Designing a nanobody against high-potential iron-sulfur protein

The target is high-potential iron-sulfur protein, or possibly one domain of it, with this sequence: MNSQNRINRRKFLKLGVAAGGSAIAMTAIPINLVASDEVAMDEPLAQAMGYVKDAATVDTGKFPKRAGEAGAKQFCNNCALYAGEVDAETAPCSIFQNRLVRGAGWCNAWVAKA

The starting nanobody, numbered sequentially along its chain rather than by an antibody scheme, is: QVQLQESGGGLVQAGGSLRLSCAASGSTDGIFYMGWYRQAPGKQRELVAHSITGFPPFYADSVKGRFTISRDNAKNTVYLQMNSLKPEDTAVYYCNALQLTSDGRVRRYWGQGTQVTVSS

The predicted pose of the binder on its target:
């Protein structure tokens, strides 16, 4: 886990679009993405909200919201604040100014999707 | 720099209602989270409900439908309306707040607690 603008994964490469009208064939050319900021577990807001990248590691003595059977079902990927599909490895979270959180993670702001 | 003061606890019969208040005073700018926790004797502290500015409230399953968290921004006060109280709601109730300061730090505050006792 790195703090700055790390390049997360190269899933797409950006291709300069060829001038050629609307007949451009469908291309699988990946786009070079500049890494989005991923929330670090040691930053002040993450520590205060108990953000962890693996929900199984939550200290439920400190964050009792995740204790018990109901709490153990809480993950970022089923949180209303997670702006991604349930199977996305990471997605923006509005608590962290739309920076990326891990879908398998958790924080104390968790709230069920409607 | 922030002080939290709970009030509104007391003794009530099962089925009754109480309204807890938590007033924040001091340098309250940047408070974005306020929550109610409770701790019964011999038990671990548990989250009851919380409010995050701009987001839907959260309620523990054990209180959902019976308790309502609300906020009065003019008074810097958060409330917990507790209806249909049960003996298992007996606990000391604590207010908690998080403040994001202008330098990017987050500060946590706790109140002293208010006792709620529900008799059968």
């Amino acid at each position: 886990m790195n703090s700055q603008n790390r390049i997360n994964r190269r899933k797409f490469l950006k291709l300069g679009v060829a001038a050629g009208g609307s007949a451009i064939a469908m291309t699988a050319i990946p786009i070079n993405l500049v890494a989005s900021d991923e929330v670090a577990m040691d930053e002040p807001l993450a520590q205060a909200m108990g953000y962890v990248k693996d929900a199984a590691t939550v200290d439920t003595g400190k964050f009792p919201k995740r204790a018990g059977e109901a709490g153990a079902k809480q993950f970022c990927n089923n949180c209303a604040l997670y702006a991604g599909e349930v199977d996305a490895e990471t997605a923006p979270c509005s608590i962290f100014q739309n920076r990326l959180v891990r879908g398998a993670g958790w924080c104390n702001a968790w709230v069920a999707k409607a | 720099q922030v002080q939290l003061q709970e009030s509104g606890g007391g003794l009530v019969q099962a089925g009754g209602s109480l309204r807890l208040s938590c007033a924040a005073s001091g340098s309250t700018d940047g408070i974005f989270y306020m929550g109610w926790y409770r701790q019964a004797p011999g038990k671990q502290r548990e989250l009851v409900a919380h409010s995050i500015t701009g987001f839907p409230p959260f309620y523990a399953d054990s209180v959902k439908g019976r308790f309502t968290i609300s906020r009065d921004n003019a008074k810097n006060t958060v409330y917990l309306q507790m209806n249909s109280l049960k003996p298992e709601d007996t606990a000391v109730y604590y207010c908690n707040a998080l403040q994001l300061t202008s330098d990017g730090r987050v500060r946590r505050y706790w109140g002293q607690g208010t006792q709620v006792t529900v008799s059968s």

All structures here are computed, as is every verdict on whether a mutation helps or harms binding; nothing is measured.

The first variant, Y33S+F58L, is predicted to weaken binding relative to the starting design, which serves as the incumbent. In that design, Y33 in CDR1 hydrogen-bonds to the target's N108, while F58 in CDR2 lies against the target's K65 and W110. A phenyl ring suits such a site because it can cover both the hydrocarbon stem of a lysine and part of a tryptophan. Leucine is smaller and lacks that flat face, and serine has far less reach than tyrosine. The variant has no reliable pose, so neither mutation can be singled out.

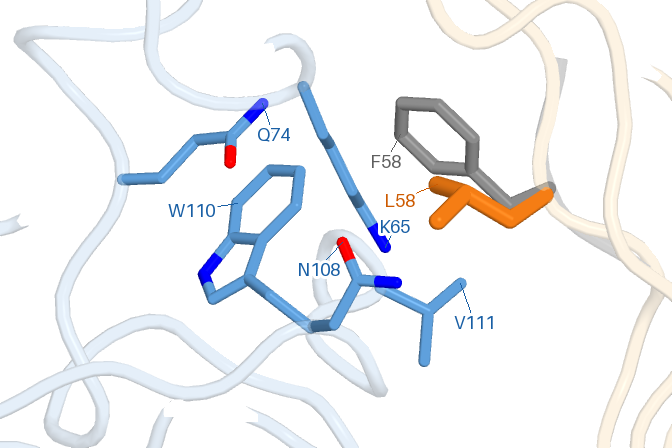
F58L laid onto the earlier pose near target K65 and W110, with the old side chain in gray, the new one in orange and target residues in blue. Each close-up shows one of several predicted models, with close polar atoms joined by dashes; only those that persist from model to model count as bonds in the text.

Y33F+I52T is also a poorer predicted binder than the incumbent. Phenylalanine keeps the ring at position 33 but has no hydroxyl to offer the target's N108. In CDR2, I52 rests on the target's I95 and A109, and threonine puts a smaller, partly polar group beside these nonpolar residues. That mismatch could be costly, although the variant cannot be placed with enough confidence to confirm it.

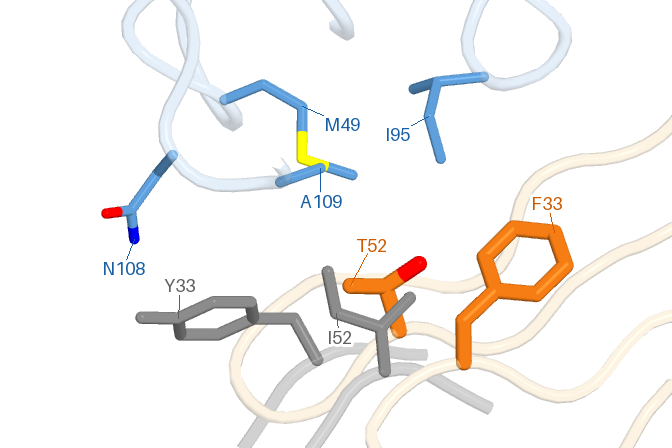
I52T and Y33F with target M49, I95, N108 and A109.

With F58W+L98Y, predicted binding weakens. Both mutations enlarge a side chain that already meets the target: F58 at K65 and W110, and L98 in CDR3 at the helical residue A48. Bulkier rings need room, so crowding is a possible cause, but no trustworthy complex emerges to show it.

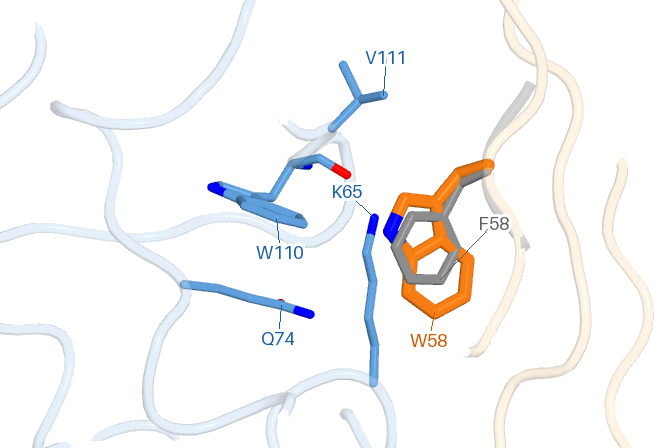
F58W overlaid on the earlier pose beside target K65, W110 and V111.

F58I+L98N alters the same positions and is likewise predicted to weaken binding. Isoleucine gives up the ring that covers target K65 and W110, and asparagine presents a polar amide to the methyl group of target A48. The pose is again uncertain. Together with the previous variant, this suggests that at least one of these positions is particular about its side chain.

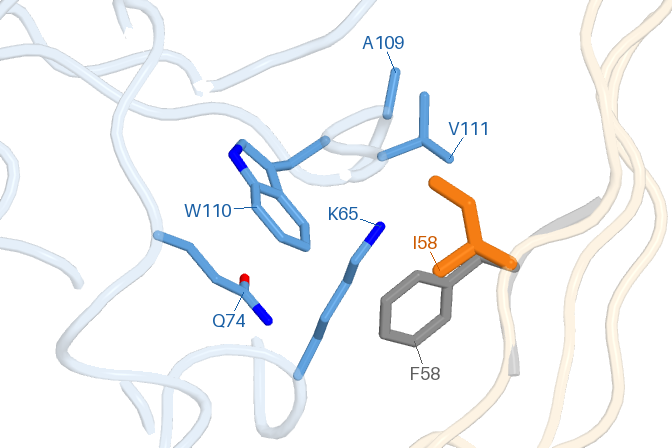
F58I superimposed on the earlier pose near target K65, W110 and V111.

F55W makes a poorer predicted binder. F55, in CDR2, nestles against the target's loop residues L81, S94 and I95, a largely nonpolar patch. Tryptophan leaves the complex without a dependable pose, and here a single mutation is responsible. Because the replacement is still aromatic, the likely inference is that size and shape matter at this site.

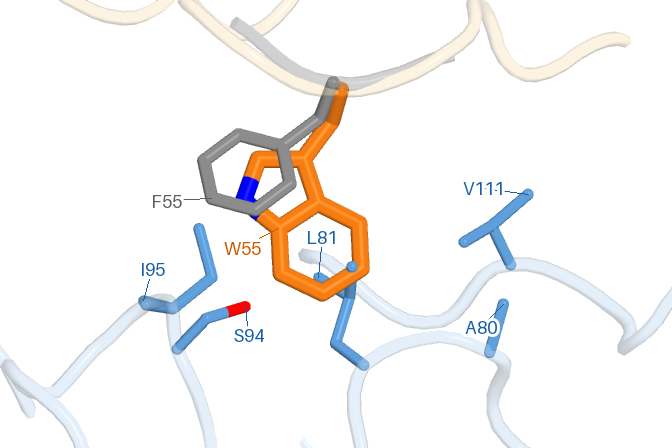
F55W placed on the earlier pose among target L81, S94 and I95.

Y33L+F55M is expected to bind more weakly than the incumbent. The leucine side chain cannot hydrogen-bond to target N108. Methionine is nonpolar enough for target L81 and I95, but it replaces a rigid ring with a flexible chain that may fill the patch less well. With no credible pose, the two effects remain entangled.

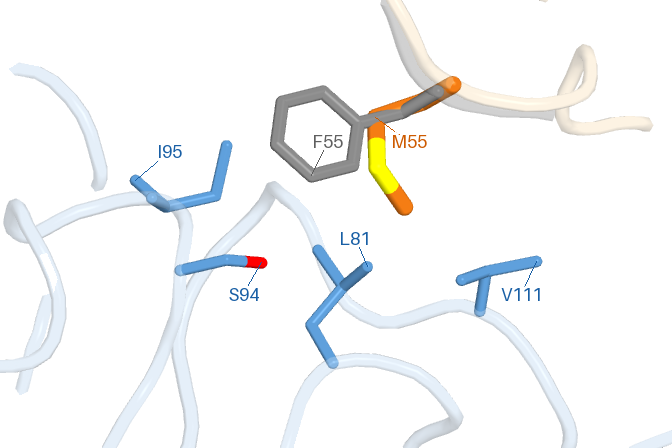
F55M laid over the earlier pose with target L81, S94 and I95.

F32L is predicted to weaken binding. F32 in CDR1 leans on L45, in a helix of the target, and the leucine variant finds no well-defined pose. Hydrophobicity alone therefore seems insufficient, and the reach or breadth of the ring may be needed. The starting design remains the incumbent.

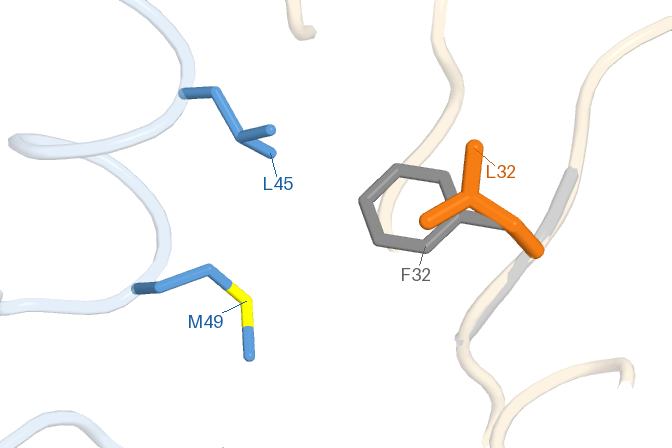
F32L overlaid on the earlier pose next to target L45 and M49.

D29S+Y33D is a much better predicted binder and becomes the incumbent. Position 29 in CDR1 has no persistent contact with the target before or after. At position 33, the hydrogen bond to target N108 disappears, and the aspartate only grazes target M49. The gains appear nearby: F32 now also rests on target M49, and H50 in CDR2 hydrogen-bonds to the backbone of target N108, although it no longer packs against target K65.

Removing the large tyrosine may let these neighbors settle more favorably, but the contribution of D29S cannot be separated out. The tyrosine's hydrogen bond is evidently dispensable in this setting, which cautions against blaming its loss for the earlier results.

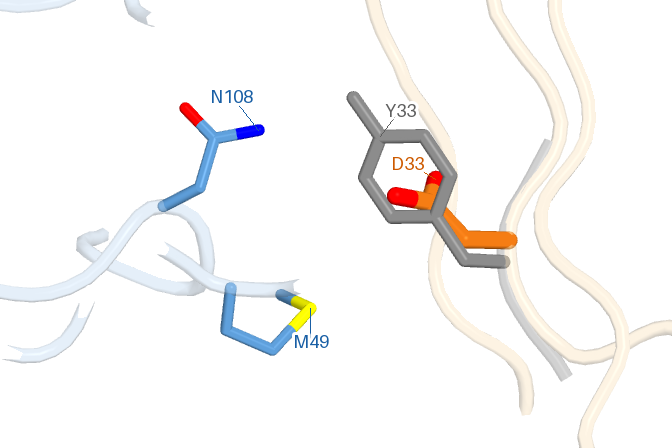
Y33D with target M49 and N108.

F58K+V106I is predicted to weaken binding greatly against the new incumbent. Lysine replaces the ring lying on target K65 and W110 and could bring a positive charge close to that of K65. V106 in CDR3 fits against the target's helical P44, L45 and A48, where isoleucine must accommodate an extra carbon. Repulsion and crowding are both plausible, but the pose is too uncertain to distinguish them.

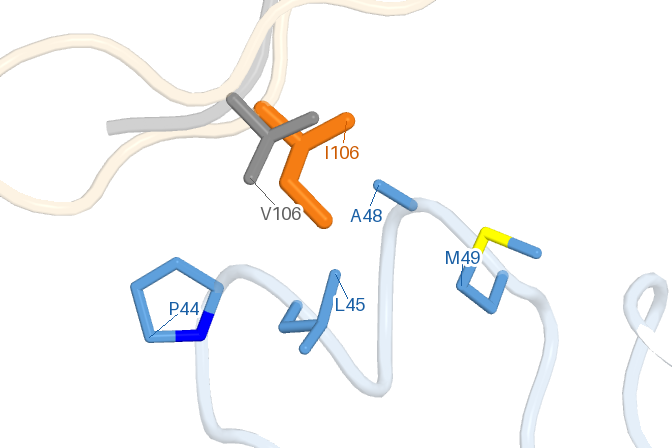
V106I superimposed on the earlier pose beside target P44, L45 and A48.

F55Y+G104R yields a poorer predicted binder. Tyrosine retains the packing against target L81 and I95, and the contact with target S94 becomes a hydrogen bond. Position 104 in CDR3 only brushes target P44, whether it is glycine or arginine. The contacts do not explain the decline. Burying a hydroxyl or losing glycine's backbone freedom might carry a cost; in any case, a new hydrogen bond does not guarantee a better design.

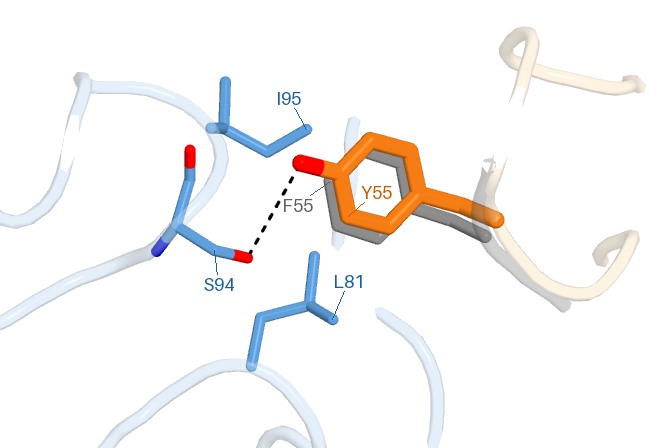
F55Y with target L81, S94 and I95.

R107Y+R108N is predicted to strengthen binding, and both CDR3 mutations are carried forward. Position 107 makes no lasting contact as either residue. The binder's R108 hydrogen-bonds to the backbone of target A48, whereas the asparagine replacing it has no stable partner on the target. The contacts thus offer no reason for the gain. Removing two positive charges or changing the loop's preferred shape might help, but neither mutation is tested alone.

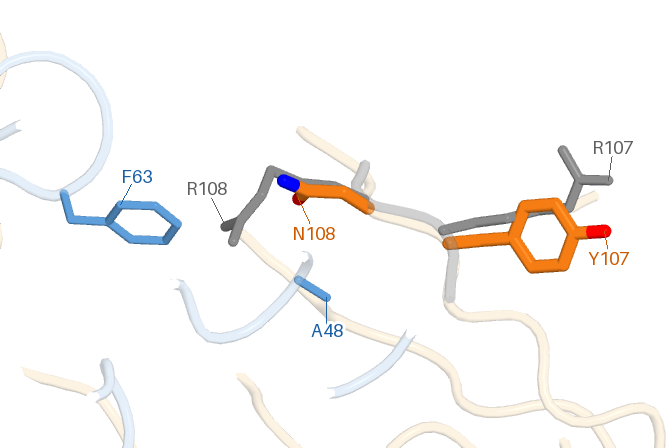
R108N and R107Y with target A48 and F63.

Adding P57R gives a better predicted binder, which takes over as the incumbent. This CDR2 position makes only glancing contact with target V111 as either proline or arginine. Its neighbors in the binder, P56 and F58, however, now both pack against V111. The benefit therefore appears indirect: arginine in place of the constrained proline may allow the loop to lie closer to this nonpolar residue.

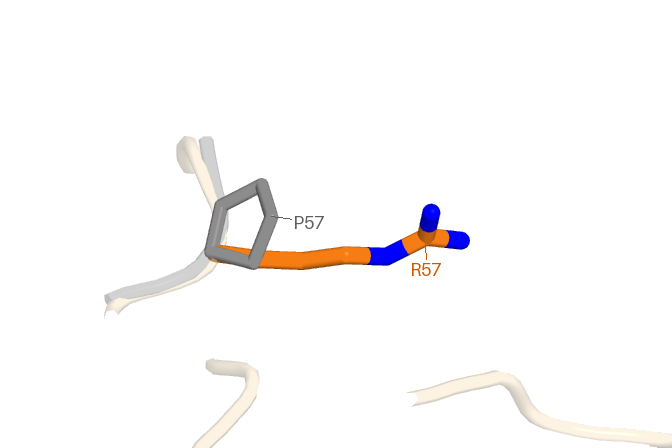
P57R, with no target residue close enough to be drawn.

D33E+R57L is predicted to weaken binding, so the incumbent stands. D33 lightly touches target M49 and N108, while the longer glutamate keeps no consistent contact. Leucine at position 57 skims target V111 just as arginine does. Elsewhere, H50 gains packing against target N108, but F58 loses its contact with target V111. That loss fits the idea that position 57 influences how its neighbors sit, though the glutamate may be responsible as well or instead.

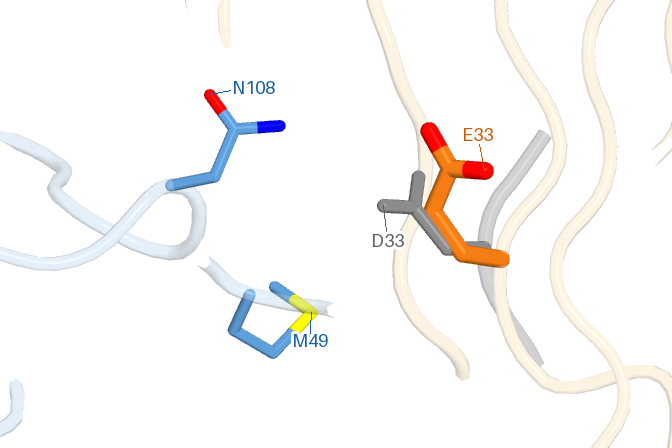
D33E with target M49 and N108.

I52F+F58Q is a far poorer predicted binder, and the nanobody shifts on the target. The larger F52 keeps the isoleucine's contact with target A109 and extends to V111. Q58 abandons target K65, W110 and V111 and lies against A112. In the new pose, the binder's D33 forms a salt bridge with target K65, framework Y37 packs on that same lysine, and the binder's Q44 hydrogen-bonds to target T60. Meanwhile, F32 leaves target L45 and M49, and framework L47 leaves target K65. The new contacts apparently cannot repay the loss of the packing around F32 and F58.

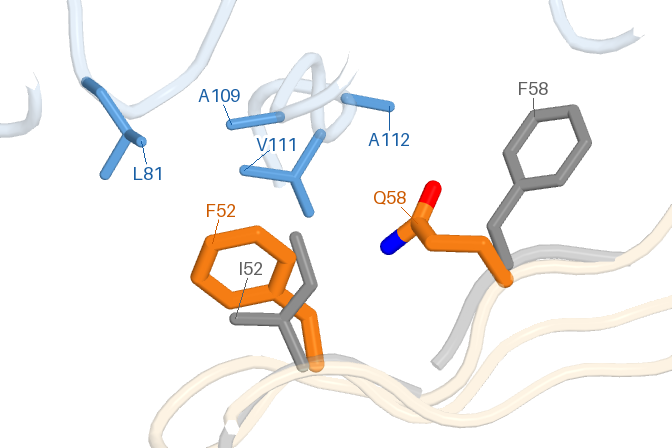
F58Q and I52F near target A109, V111 and A112, with the old binder laid onto the new pose.

Predicted binding also weakens sharply with F55R+F58E, for which no convincing pose is found. Charged side chains replace the rings that cover target L81, S94 and I95 on one side and K65, W110 and V111 on the other. Glutamate could in principle pair with K65, but these mostly nonpolar surfaces probably offer little compensation for stripping water from charged groups.

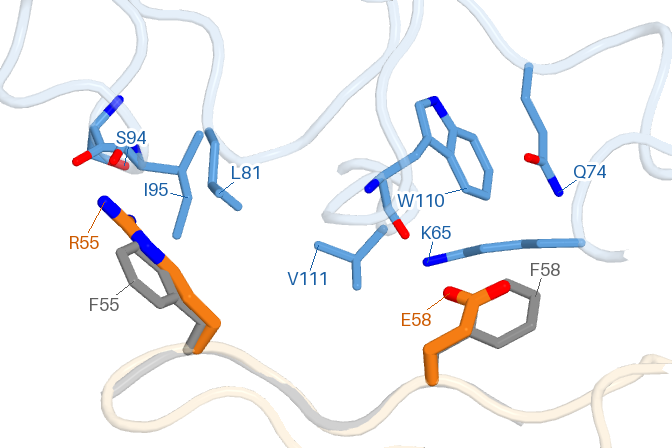
F55R and F58E overlaid on the earlier pose with target K65, L81, S94, I95, W110 and V111.

V106T is predicted to weaken binding. Threonine has nearly the shape of valine, with a hydroxyl in place of a methyl, yet it loses target P44 and L45 and sits against Q47 and A48 as the pose moves. F32 trades target L45 for A48, F55 loses target S94, and P56 loses target V111. D33 gains a hydrogen bond to target N108 and H50 regains packing on target K65, evidently without making up the difference. A nonpolar side chain at position 106 seems to help hold the whole interface in register.

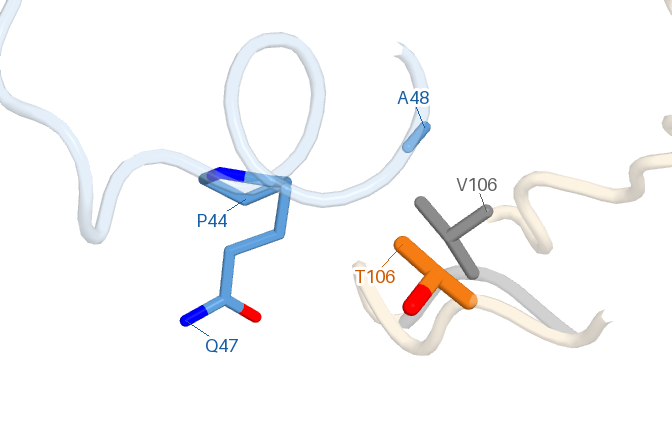
V106T near target P44, Q47 and A48, with the old binder laid onto the new pose.

The best design overall is the incumbent carrying D29S+Y33D+P57R+R107Y+R108N. It is a far better predicted binder than the starting nanobody, and its interface is modelled with confidence. Its sequence is: QVQLQESGGGLVQAGGSLRLSCAASGSTSGIFDMGWYRQAPGKQRELVAHSITGFPRFYADSVKGRFTISRDNAKNTVYLQMNSLKPEDTAVYYCNALQLTSDGRVYNYWGQGTQVTVSS

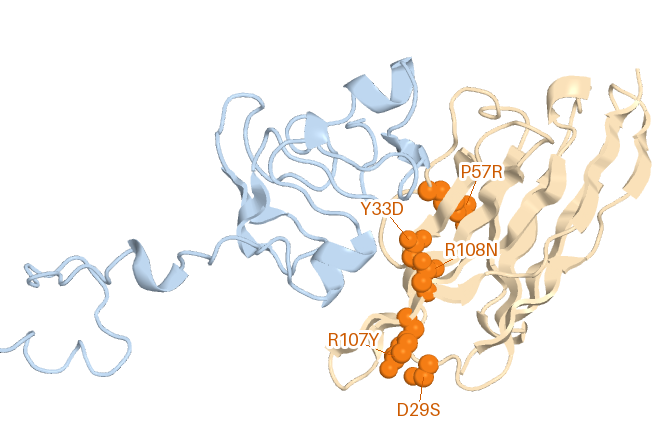
The whole final complex, with the target in pale blue, the binder in pale orange and the side chains that differ from the start as orange spheres.

For this target, the predictions favor closely fitted nonpolar side chains on the helical patch and the neighboring loops. On the helical side, phenylalanine at binder position 32 covers target L45 and M49, and valine at 106 meets target P44, L45 and A48. On the loops, phenylalanine at 55 covers target L81, S94 and I95, and phenylalanine at 58 covers target K65, W110 and V111. The binder's I52 and P56 add packing on target A109 and V111, respectively, while framework Y37 and L47 rest on target P64 and K65. H50 supplies hydrogen bonds to target K65 and the backbone of target N108.

The favored mutations lie at the margins of this core: arginine at binder position 57, a short aspartate at 33 together with serine at 29, and tyrosine and asparagine together at 107 and 108. The predictions argue against leucine at 32, tryptophan at 55 and threonine at 106, each unfavorable on its own. Every other replacement tried at 52, 55, 58, 98 or 106 also belongs to a poorer predicted binder, although always alongside a second mutation. Above all, they discourage trading well-fitted nonpolar packing for an extra hydrogen bond or salt bridge.